A binder for this HTH iclR-type domain-containing protein from Burkholderiaceae faces a surface of mixed chemistry. Helices expose aliphatic and aromatic groups beside lysine and arginine, while nearby loops carry aspartates. Covering the nonpolar groups is generally favorable, but taking water away from their charged neighbors has a cost.

The target sequence is: MNNNHDTRQAVIDALKKTGTPMDAYQVAKATGVSPIQAVRTLTKLTAKGLVRTDGPLGDDNDLSAQFSLVPEPKEGSVG

The starting design, a minibinder of 72 residues, is: SEEEDLRRFREFLDRLGKAKEPVRFVKENLPFVKRVLPKFAMKATEEEAPRYGPAFKIILKALRDIKAEAAQ

Folding the sequences together gives this model.
Amino acid sequence: MNNNHDTRQAVIDALKKTGTPMDAYQVAKATGVSPIQAVRTLTKLTAKGLVRTDGPLGDDNDLSAQFSLVPEPKEGSVG
Amino acid sequence: SEEEDLRRFREFLDRLGKAKEPVRFVKENLPFVKRVLPKFAMKATEEEAPRYGPAFKIILKALRDIKAEAAQ
Repeated sequence: MNNNHDTRQAVIDALKKTGTPMDAYQVAKATGVSPIQAVRTLTKLTAKGLVRTDGPLGDDNDLSAQFSLVPEPKEGSVG
Repeated sequence: SEEEDLRRFREFLDRLGKAKEPVRFVKENLPFVKRVLPKFAMKATEEEAPRYGPAFKIILKALRDIKAEAAQ
């Protein structure tokens, strides 16, 4: 069974550190995790709303898309 | 069915590993790859994950190249 806990944090940290969107290939390279684990993790994070893609119309299954962290809400954001 | 899609995807990965033009091969099957790739990643066993890693890397790189071409 894969241990995704460390992988999840590694992906989040990589996205924070670069500060720019990354595709799944770049995420795997930056984190050192396997390509399959990178895709699995990004898919889970996107489903949870912690990561978004820059693809048109919210194509969350487009693994060629670049992934970025969803910005933290600011005071006075969506009511 | 999902089981049939996963079986066909394994065959696709095997052929991709031997393809001379992997980007073209992915492009010719793009709707199938886009639909099944995330399912395969979520369902891959601990045995399948390392076995198909090299082919999976090829797919991810091919998807980058296809997107870059479309952006031109």

The binder meets the target mainly through its second and third helices. All structures and binding changes described here are computed, not measured in the laboratory. Each trial is made from and compared with the current lead, the best design so far, which is initially the starting design.

The first trial puts glutamine in place of Lys57, a residue of the binder's third helix that lies against target Tyr25 and Pro35. Predicted affinity is essentially unchanged, and the mutation is not kept. Glutamine still reaches Pro35 but loses Tyr25, which suggests that neither lysine's charge nor its contact with the ring contributes much on balance.

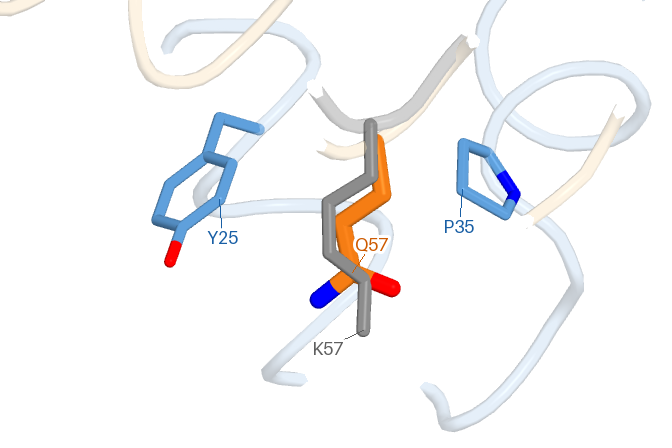
Glutamine (new side chain, orange) in place of binder Lys57 (old side chain, gray), with target Tyr25 and Pro35 (blue). Here and below, any dashes link polar atoms that lie close in one sampled model; the text counts only contacts that most of the models share.

The second trial combines tryptophan in place of Met42 with leucine in place of Ala49. From the binder's second helix, Met42 rests on target Arg40, Thr43 and Lys44; from the third, Ala49 touches target Ile36. The variant is a poorer predicted binder and is set aside. It has no reliable modelled placement on the target. A rigid indole may fit badly where flexible methionine lies, but either mutation could be responsible.

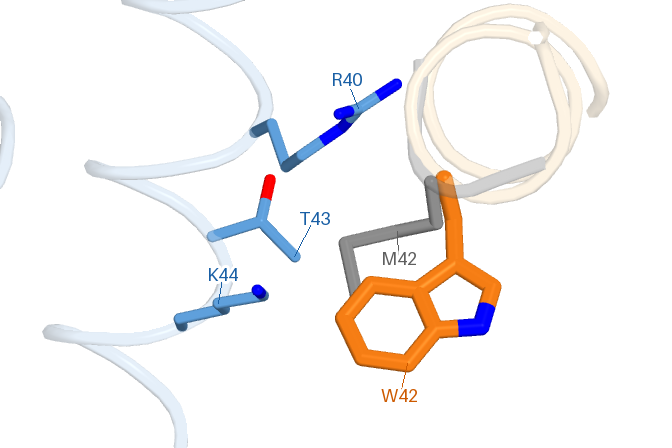
Tryptophan in place of Met42, overlaid on the earlier design's pose, with target Arg40, Thr43 and Lys44.

The third trial places methionine where the binder has Leu63, on its third helix and against Ser64 in a target loop. Computed binding holds level, so the current lead stands. Methionine keeps the Ser64 contact, and binder Lys34 gains packing against target Asp62. These two nonpolar side chains of similar size seem interchangeable here.

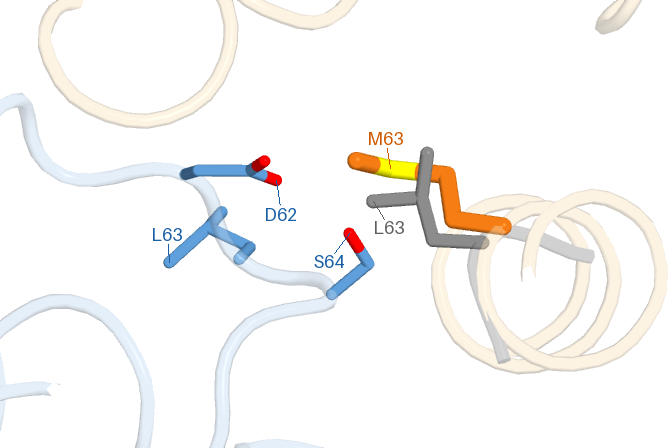
Methionine in place of binder Leu63, with target Asp62, Leu63 and Ser64.

The fourth trial has phenylalanine in place of both Leu37 and Leu60. Leu37, on the second helix, touches target Leu63, while Leu60, on the third, sits among target Ala24, Tyr25, Pro35 and Val39. Predicted binding is weaker, and neither mutation is retained. The modelled complex is too uncertain to supply new contacts. Crowding by one or both rings is plausible, although this trial cannot separate them.

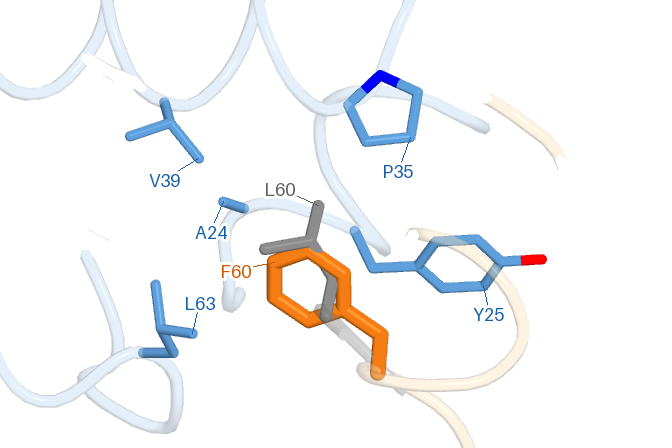
Phenylalanine in place of Leu60, with target Ala24, Tyr25, Pro35, Val39 and Leu63.

In the fifth trial, tryptophan stands in place of Ala41. This second-helix alanine lies against target Val39 and Arg40, and its backbone forms a hydrogen bond with that arginine. Predicted affinity falls sharply, so alanine stays. No dependable bound arrangement emerges. Where the backbone approaches the target this closely, there is probably no room for an indole.

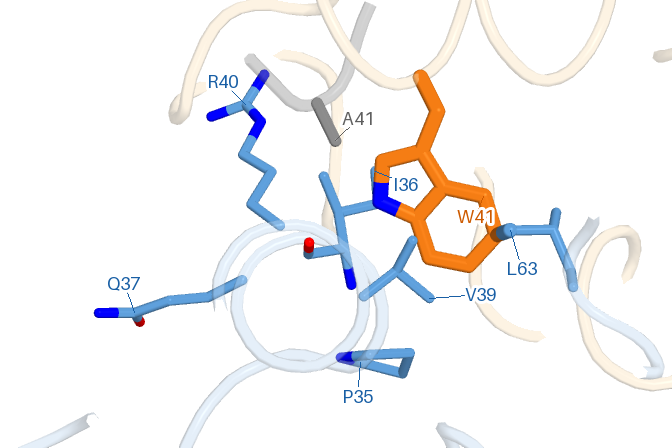
Tryptophan in place of Ala41, with target residues including Ile36, Val39 and Arg40.

The sixth trial puts methionine in place of Lys67, which extends from the third helix to form a salt bridge with target Asp54 and a hydrogen bond with the backbone of target Ser64. The mutation is predicted to impair binding severely and is dropped. The variant cannot be positioned with confidence. Methionine offers much of lysine's length without its ammonium group, so the loss of polar bonding is the likely cause.

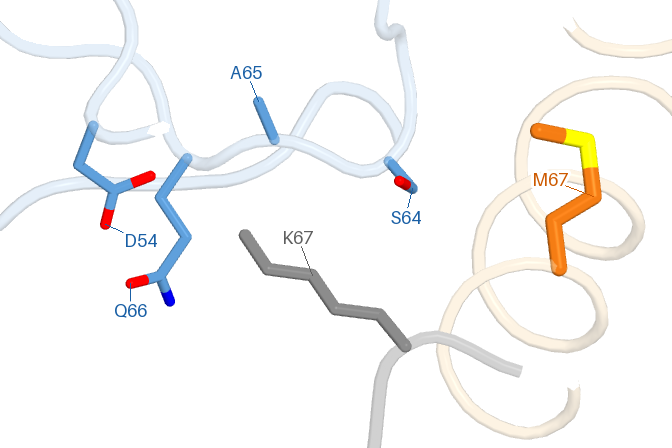
Methionine in place of Lys67, overlaid on the earlier design's pose, with target Asp54, Ser64, Ala65 and Gln66.

The seventh trial introduces glutamate in place of Ala49, the third-helix neighbor of target Ile36. Computed binding goes up, and the variant becomes the current lead. Glu49 preserves the Ile36 contact and also lies against target Gln37, forming a hydrogen bond with it. Glutamate appears to suit this boundary because its methylene groups can meet a nonpolar surface while its carboxylate reaches a polar partner.

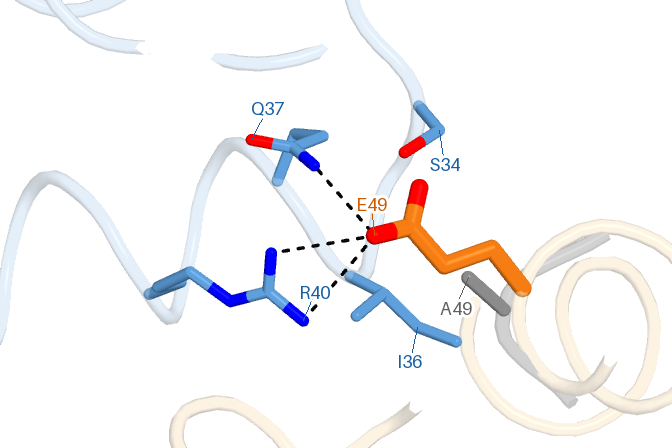
Glutamate in place of Ala49, with target Ser34, Ile36, Gln37 and Arg40.

The eighth trial pairs leucine in place of Pro38 with methionine in place of Lys57. Pro38, on the second helix, touches target Leu63, and Lys57 meets target Tyr25 and Pro35. Predicted binding is stronger, so both mutations join Glu49 in the current lead. Leu38 now contacts target Thr43 and Asn61, and Met57 adds target Ala28 to lysine's partners, although binder Ala41 loses its packing against target Arg40. Leucine generally favors a helix more than proline does, and methionine is easier to bury than lysine. Either effect, or both, could explain the gain.

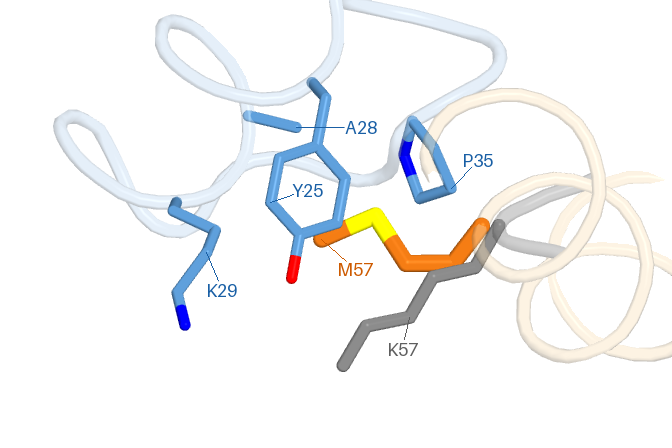
Methionine in place of Lys57, with target Tyr25, Ala28, Lys29 and Pro35.

The ninth trial alters the third helix, with methionine in place of Gly53 and leucine in place of Arg64. Gly53 only grazes target Pro35 and Ile36. Arg64 lies along target Asp23, Tyr25 and Gln26 and forms a salt bridge with the aspartate. Computed binding goes down steeply, and the pair is discarded. No trustworthy complex is available to inspect. Leucine cannot bond to the carboxylate, which may account for the loss, though added bulk at position 53 could contribute.

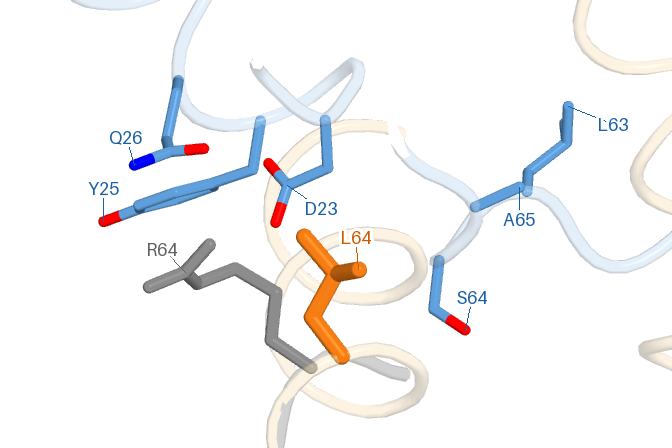
Leucine in place of Arg64, overlaid on the earlier design's pose, with target residues including Asp23, Tyr25 and Gln26.

The tenth trial has asparagine in place of Phe56, whose ring projects from the third helix onto target Pro35, Ile36 and Val39. The result is a far poorer predicted binder, and phenylalanine is retained. Asn56 touches only Pro35, and the binder shifts. Its Ala41 loses target Val39 and the hydrogen bond to target Arg40, and its Leu38 leaves target Thr43. Binder Glu46 picks up target Ser34 and Ile36, but binder Lys43 approaches the like charge of Arg40. A small polar amide evidently cannot replace the ring in seating the binder on this nonpolar patch.

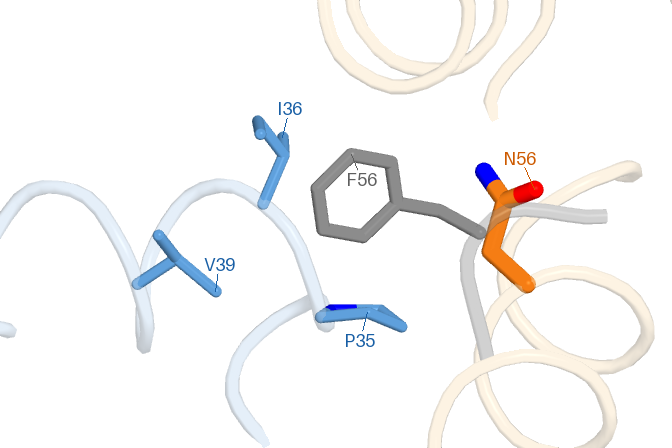
Asparagine in place of Phe56, with target Pro35, Ile36 and Val39.

The eleventh trial puts alanine in place of Leu37, which leans from the second helix onto target Leu63. Predicted affinity rises, and Ala37 enters the current lead. Alanine itself scarcely reaches that target leucine, but binder Leu38 and Leu60 now both contact it, while binder Lys67 loses packing against target Ser64. The smaller side chain may let its neighbors settle more closely around the target loop.

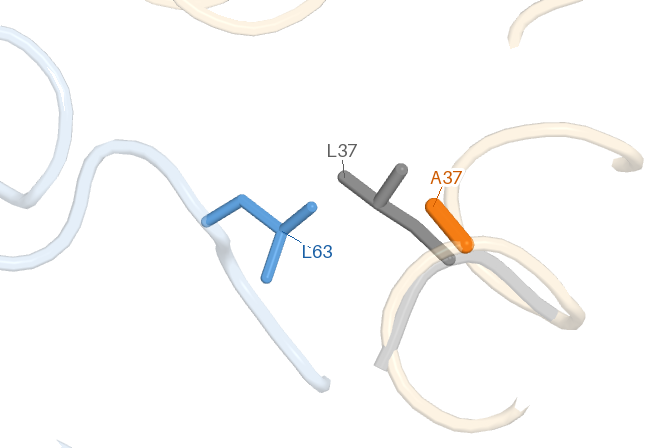
Alanine in place of Leu37, with target Leu63.

The twelfth trial combines arginine in place of Gly53 with histidine in place of Arg64. The glycine lies at the fringe of target Pro35 and Ile36, and Arg64 pairs with target Asp23 beside Tyr25 and Gln26. Predicted binding is about the same, leaving the current lead unchanged. His64 keeps those neighbors and hydrogen-bonds to Asp23, while Arg53 rests on target Ser34 and Pro35. Binder Glu49 trades a salt bridge with target Arg40, present in the current lead, for a hydrogen bond to Ser34. Histidine may be an adequate partner for Asp23, or the two mutations may offset each other.

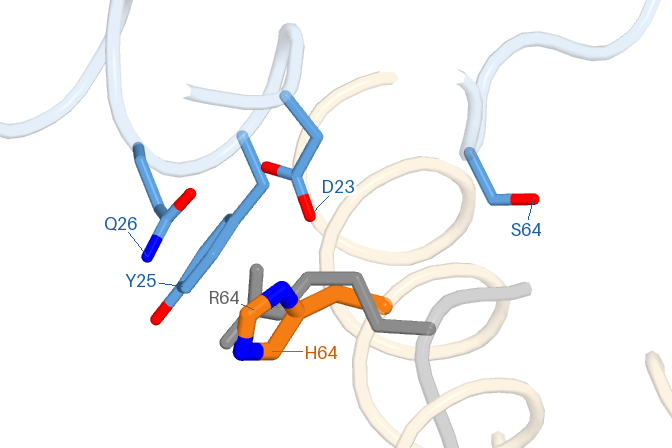
Histidine in place of Arg64, with target Asp23, Tyr25, Gln26 and Ser64.

The thirteenth trial brings phenylalanine in place of binder Leu63 and asparagine in place of Arg64. In the current lead, this leucine touches the target's own Leu63, and the arginine engages target Asp23, Tyr25 and Gln26. Predicted binding is much weaker, and neither mutation is kept. Phe63 maintains the leucine contact, but Asn64 hardly reaches Asp23 or Tyr25, and binder Met57 loses a contact with target Lys29. Asparagine is probably too short despite being polar, although an effect of the phenylalanine cannot be excluded.

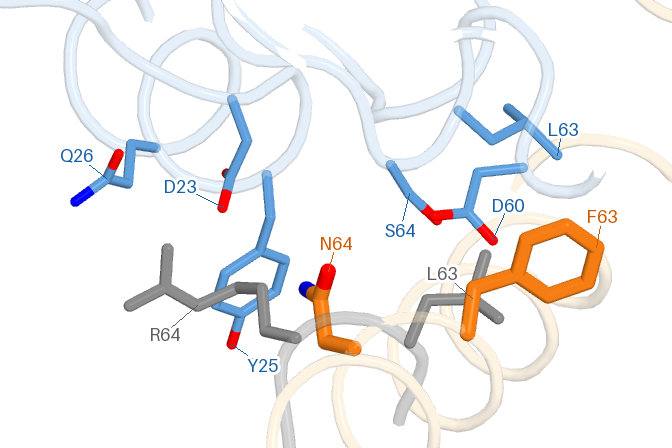
Asparagine in place of Arg64 and phenylalanine in place of binder Leu63, with target residues including Asp23, Tyr25 and Leu63.

In the fourteenth trial, valine stands in place of Phe40, a second-helix residue that contacts target Ile36. Predicted affinity falls, so Phe40 remains. Valine makes no consistent contact with the target, and binder Phe56 loses target Val39. The larger ring may both cover Ile36 and help hold Phe56 in position.

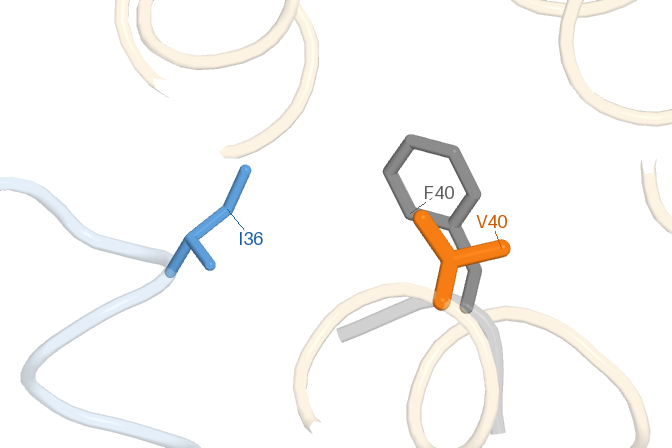
Valine in place of Phe40, with target Ile36.

The fifteenth trial puts phenylalanine in place of Leu60, now as a single mutation. The leucine is surrounded by target Ala24, Tyr25, Pro35, Val39 and Leu63. The mutation is predicted to impair binding and is not adopted. Phe60 touches the same residues, but binder Phe56 loses Pro35 and Val39, and binder Arg64 loses target Gln26. The ring seems to fit at its neighbors' expense, a reading consistent with the fourth trial.

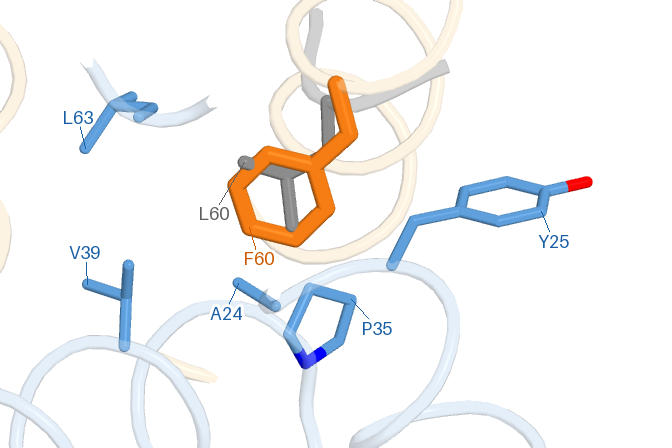
Phenylalanine in place of Leu60, among target Ala24, Tyr25, Pro35, Val39 and Leu63.

The sixteenth trial has arginine in place of Leu38, which reaches from the second helix to target Thr43, Asn61 and Leu63. Computed binding changes little, and the current lead keeps leucine. Arginine lies against Thr43 and hydrogen-bonds to it but gives up the loop contacts. The new bond may roughly repay the lost packing.

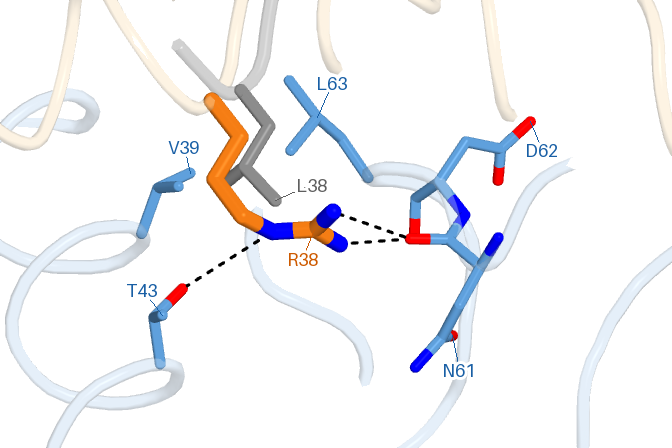
Arginine in place of Leu38, with target residues including Thr43, Asn61 and Leu63.

The best design overall comes from the eleventh trial and is a far better predicted binder than the start. It carries alanine in place of Leu37, leucine in place of Pro38, glutamate in place of Ala49 and methionine in place of Lys57, and its interface is modelled with confidence.

Its sequence is: SEEEDLRRFREFLDRLGKAKEPVRFVKENLPFVKRVALKFAMKATEEEEPRYGPAFMIILKALRDIKAEAAQ

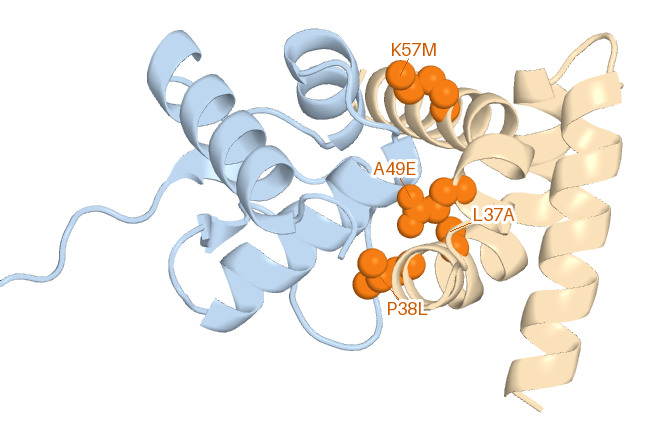
The final complex, with the target pale blue, the binder pale orange and the side chains that differ from the start as orange spheres.

The predictions favor a closely fitted nonpolar center over target Tyr25, Pro35, Ile36 and Val39. On the binder, this means aromatic rings at positions 40 and 56, leucine at 60, and small side chains at 37 and at 41, where the backbone bonds to target Arg40. Leu38 and Met57 are favored as a pair, although position 38 also accepts arginine, and Met42 supplies packing around target Thr43.

Around that center, the predictions favor polar side chains long enough to reach their partners: glutamate at 49 for target Gln37 and Arg40, arginine or possibly histidine at 64 for target Asp23, and lysine at 67 for the backbone of target Ser64. They argue against large rings at binder positions 41 and 60, against shrinking Phe40 or Phe56, and against a nonpolar residue at 67. Less certainly, because those mutations come paired with others, they also disfavor a short or nonpolar side chain at 64.